# A nanobody against a helical face of a GYD domain

The site posed a mixed chemical problem: its helices exposed many acidic side chains alongside arginines and scattered nonpolar residues. A binder had to cover the greasy spots without burying charges that lacked a partner.

The target was a GYD domain superfamily protein from unclassified Chloroflexota.

Target sequence: MAIYILLGTLTDEGAENLRVNPDWIGELNRDLEVMGVKMLSQYAVLGPYDIVSLIEAPDNKSVIRVSTELTLRGSLKITTLPAMPIEEYLATLR

Starting nanobody: QVQLVESGGGLVQAGGSLRLSCAASGSTGRIFRMGWYRQAPGKQRELVAAILISGFLYYADSVKGRFTLSRDNAKNTVYLQMNSLKPEDTAVYYCNVRVRRSYWGQGTQVTVSS

In silico complex, binder last:
């Protein structure tokens, strides 16, 4: 299992989906868990992105499937950052 | 609005097979997810199988290897082939289709006799 940060931007359709169904994000997250990823935390944010998600997934293939799912839904545009805990990064330097 | 037409349930002997179908019609737009839940008497409704817009397939552990979900995108129809049926598969099976909202079928009884 590895850590990924998903930087999401709502499309016009995604913003409308939230207006119509405010629980839409929760429903999406449950579908992603069905796909084998774990949602560790999620934030509504200000700036160039709208929703930032920290997930745990077994491999890049799983994350590509999530990215494909989101693209086909047309509600979020995702930039994916493979990541590790800062302490793990620091350990590589010792 | 989305309307669902379910078919294919019934009574079958243990070890037998049934094929459920569910066709979605109306103002479907982009369908995010199609599949089936089931509810046995006195039990919570459980997700049995689902197919997501990307084609990703999910099966409950209790049905893996025995049930196969397939989709016809042109007809917005999903099929559940249920093989090697057991008495514990007896339940009302509900088609579920998610667009912006979740839509449910009326339920289809599947009874497996020993």
């Amino acid at each position: 299992m590895a850590i990924y940060i998903l930087l999401g931007t709502l499309t016009d359709e995604g913003a409308e989906n939230l207006r119509v169904n405010p629980d839409w994000i929760g429903e999406l997250n449950r579908d992603l868990e069905v796909m084998g990823v774990k949602m560790l935390s999620q934030y509504a944010v200000l700036g160039p992105y709208d929703i930032v998600s920290l997930i745990e997934a077994p491999d890049n293939k799983s994350v590509i499937r999530v990215s494909t799912e989101l693209t086909l839904r047309g509600s979020l545009k995702i930039t994916t950052l493979p990541a590790m805990p800062i302490e793990e990064y620091l350990a590589t330097l010792r | 609005q989305v309307q669902l037409v379910e078919s294919g349930g019934g009574l079958v002997q243990a070890g037998g097979s049934l094929r459920l179908s569910c066709a979605a019609s109306g103002s479907t737009g982009r369908i995010f997810r199609m599949g089936w839940y089931r509810q046995a008497p006195g039990k919570q409704r459980e997700l049995v199988a689902a197919i997501l817009i990307s084609g990703f397939l999910y099966y409950a552990d209790s049905v893996k290897g025995r049930f196969t979900l397939s989709r016809d995108n042109a007809k917005n129809t999903v099929y559940l082939q249920m093989n090697s049926l057991k008495p514990e598969d007896t339940a009302v099976y509900y088609c579920n289709v998610r667009v912006r909202r979740s839509y449910w079928g009326q339920g289809t009884q599947v009874t497996v006799s020993s």

All structures and effects on binding came from a prediction model, not from measurement. Residues were numbered sequentially along each chain, without an antibody scheme. Every mutation was in the binder and was made on the incumbent, the best design up to that point, which remained in place unless beaten.

## The CDR2 and CDR3 contacts

Design 1 combined I53R and Y58W in CDR2, where I53 had rested on target L72 and Y58 on target V34. The pair was predicted to be harmful, and no reliable complex emerged. Arginine may have suited a nonpolar spot beside target R73 poorly, though the bulkier tryptophan could also have been responsible.

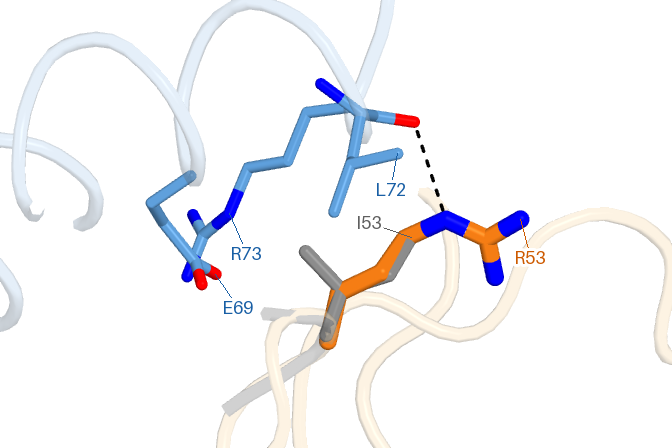
I53R near target E69, L72 and R73, with the old side chain gray, the new one orange and target residues blue. Only one of the repeated predictions is pictured each time, with dashes for its possible hydrogen bonds; only those that persist from model to model count as bonds in the text.

Design 2 introduced S54D and R98E. S54 had hydrogen-bonded to target E69, and R98 in CDR3 had formed a salt bridge with target E27. Predicted binding was weaker, with no dependable pose. Both mutations put an acid opposite an acid, so repulsion was a likely cause.

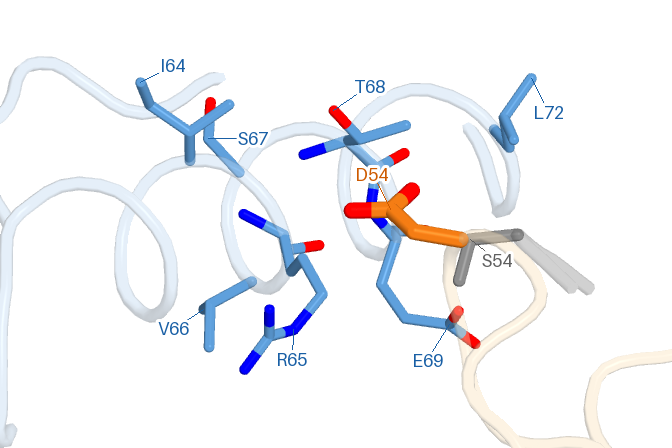
S54D laid onto the earlier design's pose, near target R65, T68 and E69.

Design 3 changed CDR3 with R100E and R101F. R100 had hydrogen-bonded to target N17, leaned on V20 and reached N21 through a backbone hydrogen bond, while R101 only grazed V20. The combination was expected to enhance affinity and became the incumbent. E100 kept just the backbone bond, but F101 lay against target V20 and N21. The ring's nonpolar contact may have outweighed what position 100 lost.

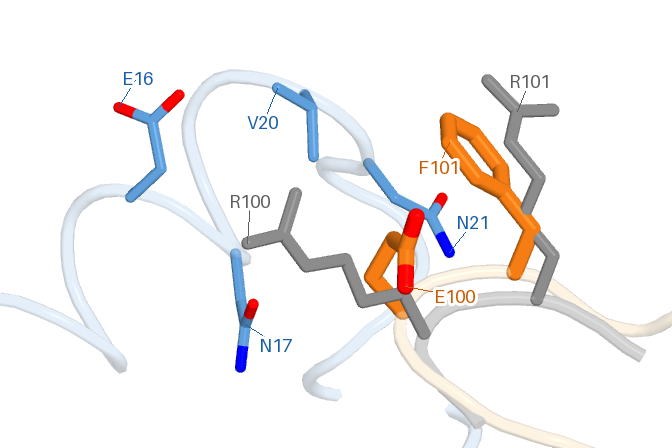
R100E and R101F beside target N17, V20 and N21.

Design 4 paired F32L in CDR1 with the reversion E100R. F32 had touched target W24 and R73, and E100 had offered only its backbone bond to N21. These changes were predicted to be helpful and were carried forward. L32 retained the R73 contact, while R100 recovered N17 and V20. Having both R100 and F101 plausibly explained the gain, although F32L was not tested separately.

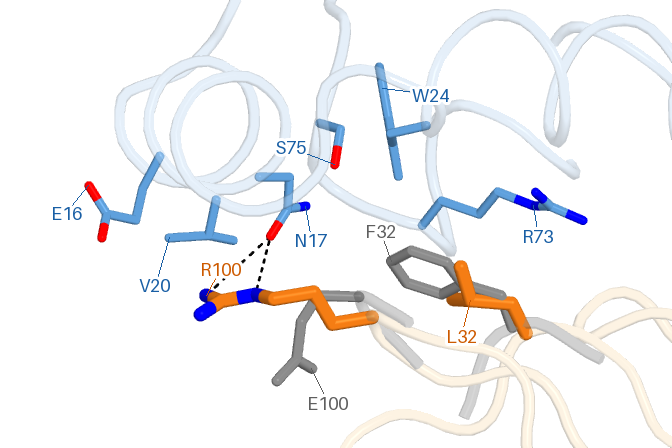
E100R and F32L with target N17, V20, W24 and R73.

## CDR1 and CDR2 around target R73 and V34

Design 5 carried L32D and F56V. L32 had lain against target R73, and F56 had spanned target V34, M35 and R65. The pair was expected to hurt. D32 formed a salt bridge with R73, but V56 reached only M35. The new ion pair probably could not repay the loss of the ring's broad coverage.

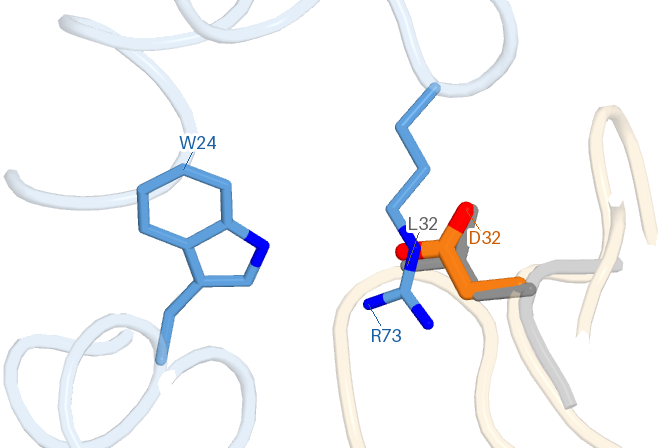
L32D near target W24 and R73.

In design 6, R30L accompanied F56I. Binder R30 had made a salt bridge with target E13 and both packed against R73 and hydrogen-bonded to its backbone; F56 had covered V34, M35 and R65. Predicted binding was much weaker, and the model found no convincing placement. Leucine could not supply arginine's polar bonds, and isoleucine probably lacked the ring's reach.

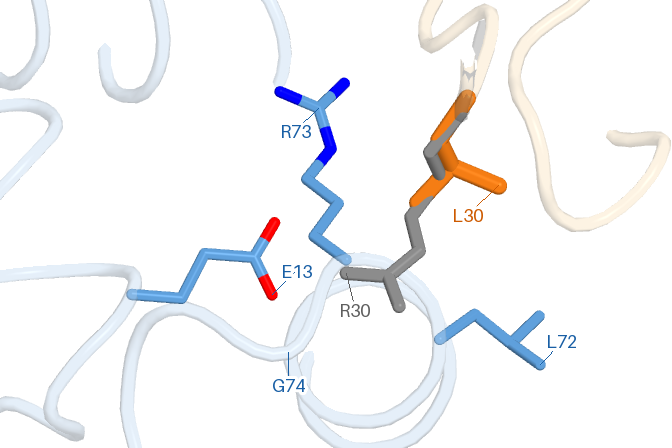
R30L beside target E13, L72 and R73.

Design 7 brought together R33Y, I53H and S54H. The original residues had, respectively, paired with target D31, touched L72 and hydrogen-bonded to E69. This set was predicted to be severely damaging. Without a trustworthy pose the cause stayed uncertain, but adjacent histidines may have crowded the CDR2 turn.

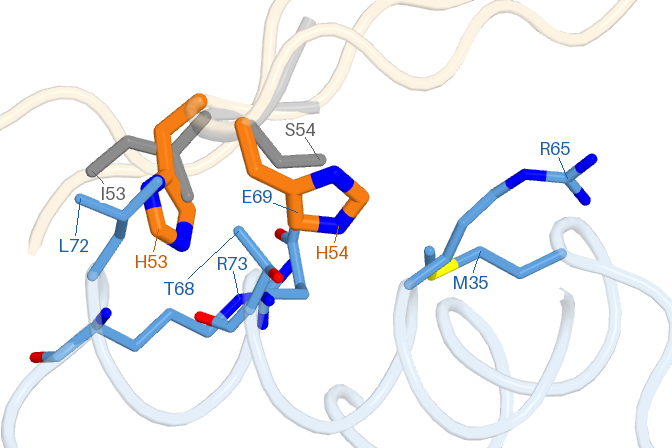
S54H and I53H laid onto the earlier design's pose, near target R65, E69 and L72.

## The surface around target D31 and M35

Design 8 tested L52F with R98K. L52 had contacted target M35 and E69, while R98 had packed against E27, hydrogen-bonded to its backbone and formed a salt bridge with D31. The mutations were expected to enhance affinity greatly, and this design took over as incumbent. F52 spread across target D31, V34, M35 and E69, K98 paired with E27, and framework L47 came onto V34. The larger ring probably filled the patch better while lysine preserved a useful charge, though their shares could not be separated.

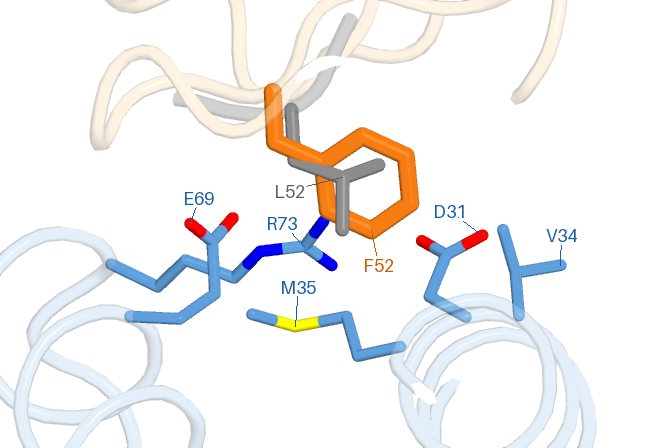
L52F against target D31, V34, M35 and E69.

Design 9 combined F52G, Y58L and K98R. F52 had covered the target's D31–V34 surface with M35 and E69, Y58 had touched V34, and K98 had paired with E27. Together they were predicted to be very harmful, leaving no credible complex. Arginine at 98 had served in earlier incumbents, so removing the aromatic rings was the likelier cause.

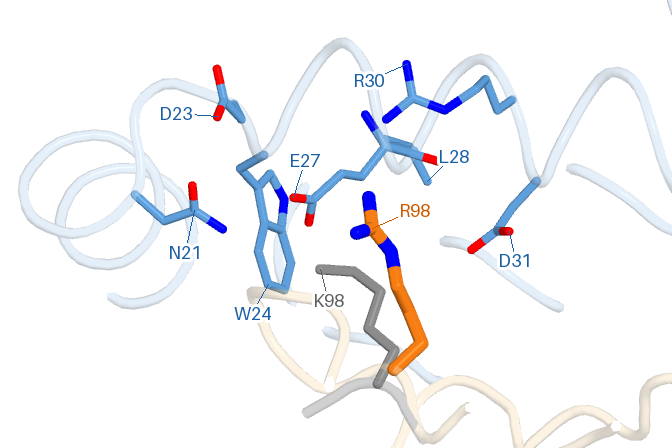
K98R laid onto the earlier design's pose, near target W24, E27 and D31.

## The polar flanks and the CDR2 turn

Design 10 contained R30L, R100N and F101W. Binder R30 had bonded to target E13 and the backbone of L72 and R73; R100 had engaged N17, V20 and N21, and F101 the latter two. Predicted binding was far weaker. L30 merely rested on target R73, N100 barely brushed its neighbors, and W101 touched N21 but not V20. Losing polar bonds on both flanks probably mattered, as may the uncovered valine.

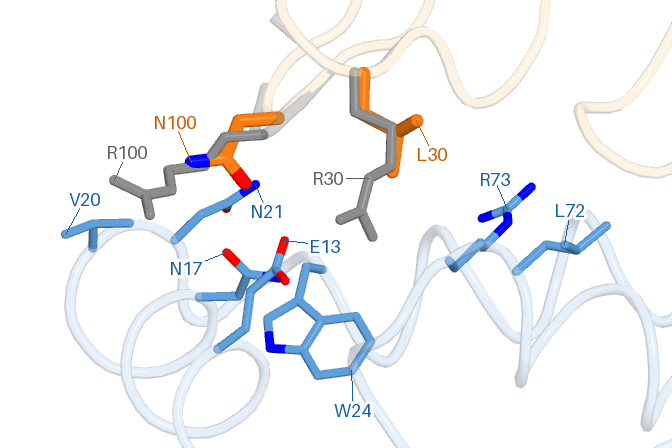
R100N and R30L with target E13, N17, V20, N21 and R73.

Design 11 made R33P and R100K, replacing a salt-bridge partner of target D31 and a hydrogen-bond partner of N17. A large reduction in affinity was expected. P33 touched target R73, and K100 packed against N17 and V20 without the N17 hydrogen bond. Binder L32 also left R73, and K98 lost its bridge to E27. Proline may have distorted CDR1, while lysine apparently reproduced only part of arginine's role.

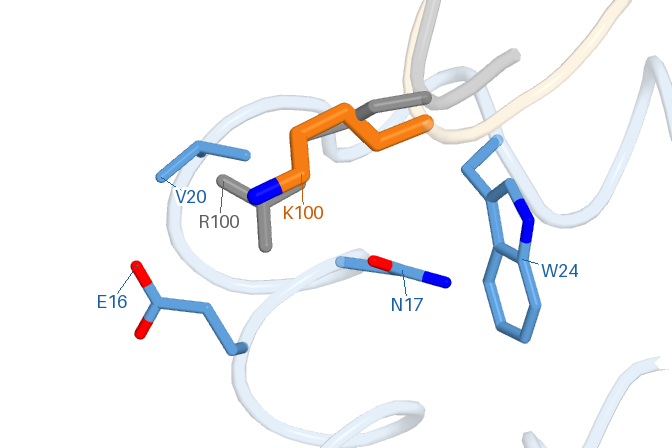
R100K beside target E16, N17 and V20.

Design 12 joined I53L to Y58P, at residues that had contacted target L72 and V34 respectively. The result was predicted to be highly damaging. L53 nevertheless touched L72 and R73 and made a backbone hydrogen bond to E69, and P58 still met V34. These contacts did not explain the loss. Proline may have strained its strand, and binder R33 now sat near the like charge of target R73.

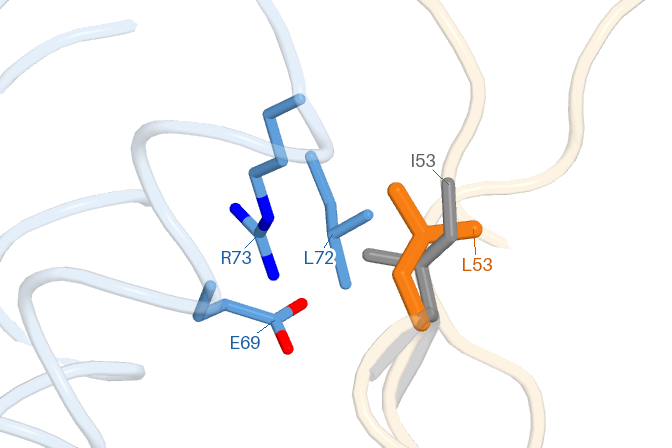
I53L near target E69, L72 and R73.

Design 13 combined L32F and S54N. L32 had leaned on target R73, and S54 had hydrogen-bonded to E69. This pairing was expected to reduce affinity. F32 kept the R73 contact, while N54 held the E69 bonds, touched target T68 and bonded to the backbone of R65. The contacts offered no clear reason, showing that a longer set of interactions need not mean a better prediction.

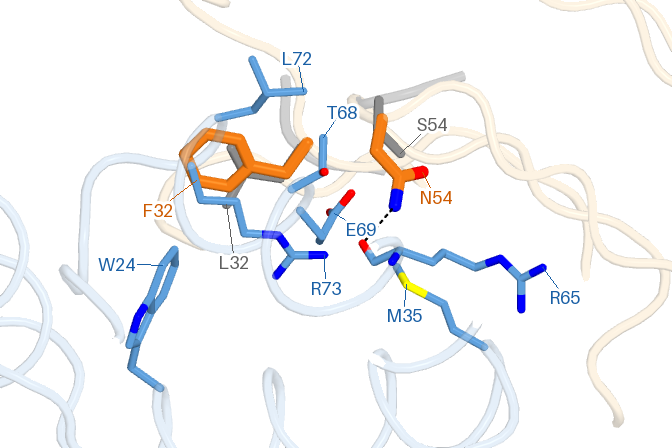
S54N and L32F with target W24, R65, T68, E69 and R73.

Design 14 introduced R30Y, L32V and Y58D. Binder R30 had bonded to target E13 and the L72–R73 backbone, L32 had touched R73, and Y58 had touched V34. The trio was expected to hurt badly. Y30 only packed against E13, although V32 and D58 kept their partners. Binder L47 left V34, and R100 lost its N17 hydrogen bond. The missing salt bridge and a carboxylate against valine were both plausible costs.

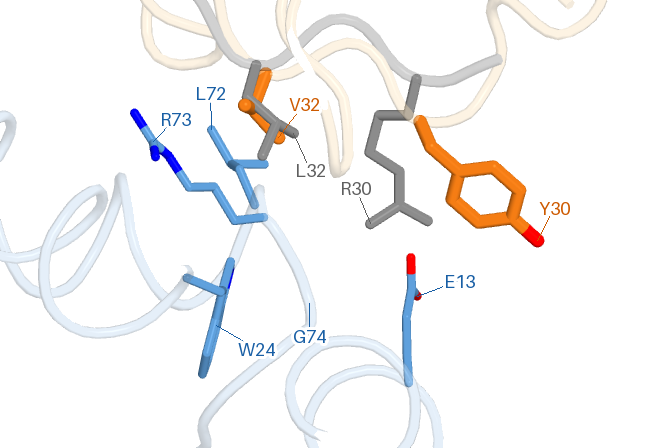
R30Y and L32V near target E13, L72 and R73.

Design 15 coupled S54H with F56L. S54 had bonded to target E69, and F56 had lain over V34, M35 and R65. Predicted binding was markedly weaker, and no pose could be trusted. As with the earlier CDR2 variants, the turn seemed to prefer a small residue at 54 and a broad ring at 56.

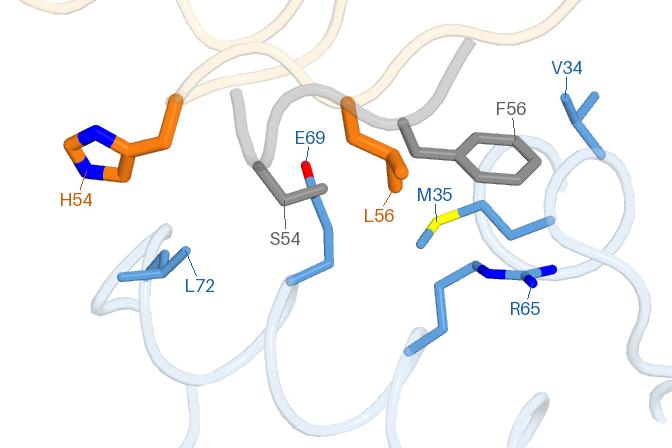
S54H and F56L near target V34, M35, R65 and E69.

## The loops facing target D31 and R73

Design 16 comprised L32D, R33G and V99G. L32 had touched target R73, R33 had formed a salt bridge with D31, and V99 had no persistent contact. The set was predicted to be advantageous and became the incumbent. D32 packed against R73 without a salt bridge, G33 made no steady contact, and G99 grazed target W24. Binder K98 now paired with D31 as well as E27, and I53 gained a backbone hydrogen bond to E69. Removing R33 may have eased repulsion from target R73 while lysine took over its partner, but no mutation was isolated.

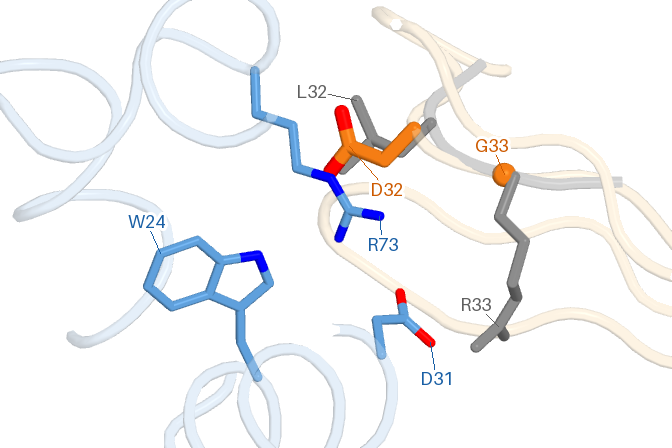
L32D and R33G with target W24, D31 and R73.

Design 17 applied F52L and F101G. F52 had covered target D31, V34, M35 and E69, and F101 had covered V20 and N21. The pair was predicted to be strongly harmful. L52 and binder L47 both fell short of V34, G101 scarcely reached N21, and K98 lost its E27 bridge. Thinner packing at two separate patches was the likely reason.

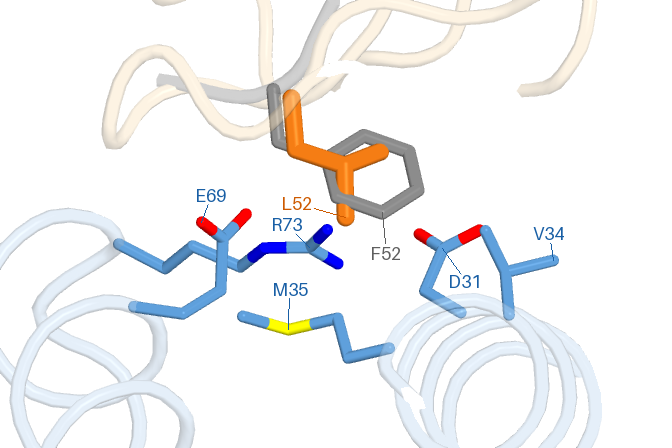
F52L beside target D31, V34, M35 and E69.

Design 18 combined F52L, at that same patch, with I53V, where isoleucine had touched target L72 and R73 and bonded to E69 through the backbone. Predicted binding was weaker. Target V34 again lost binder positions 52 and 47, and V53 no longer reached R73, although binder D32 gained a salt bridge there. Shorter side chains probably cost more than that bridge returned.

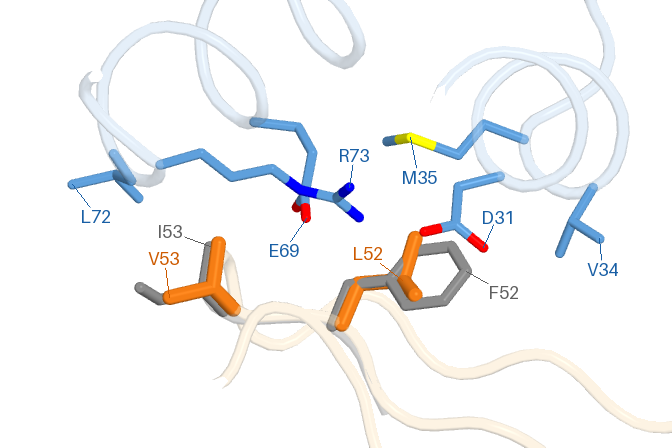
F52L and I53V with target V34, M35, E69, L72 and R73.

## The whole interface

Design 16 was the best overall, with a confidently modelled interface and much stronger predicted binding than the start. It differed from the start by F32D, R33G, L52F, R98K, V99G and R101F.

Final nanobody: QVQLVESGGGLVQAGGSLRLSCAASGSTGRIDGMGWYRQAPGKQRELVAAIFISGFLYYADSVKGRFTLSRDNAKNTVYLQMNSLKPEDTAVYYCNVKGRFSYWGQGTQVTVSS

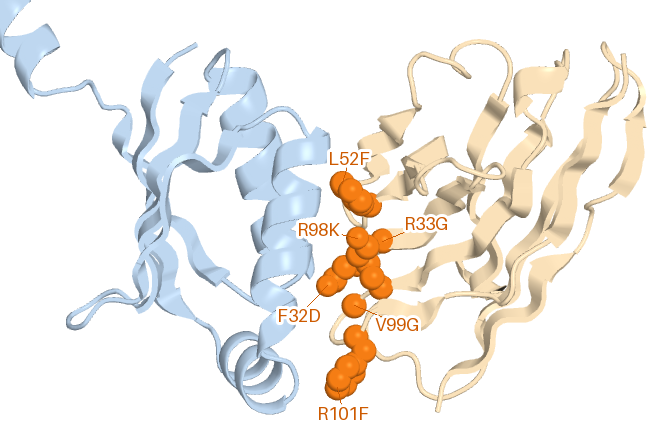
The final complex, with the target pale blue, the binder pale orange and side chains that differ from the start as orange spheres.

The predictions favored aromatic coverage of target V34 and M35 by binder F52 and F56, with Y58 and L47 also on V34. Beside them, they favored isoleucine at 53 against target L72 and a small hydrogen-bonding serine at 54 for E69. In CDR3, phenylalanine at 101 suited target V20 and N21.

Positive charge was favored at specific places: binder R30 for target E13, K98 for E27 and D31, and R100 for hydrogen bonding to N17. Position 32 accepted varied chemistry, and the salt bridge from 33 was dispensable when K98 reached D31.

Because mutations came in groups, the warnings were inferences. The predictions argued against shrinking the aromatic residues, enlarging position 54, replacing R30, introducing proline at 33 or 58, and placing acids opposite target E27 and E69.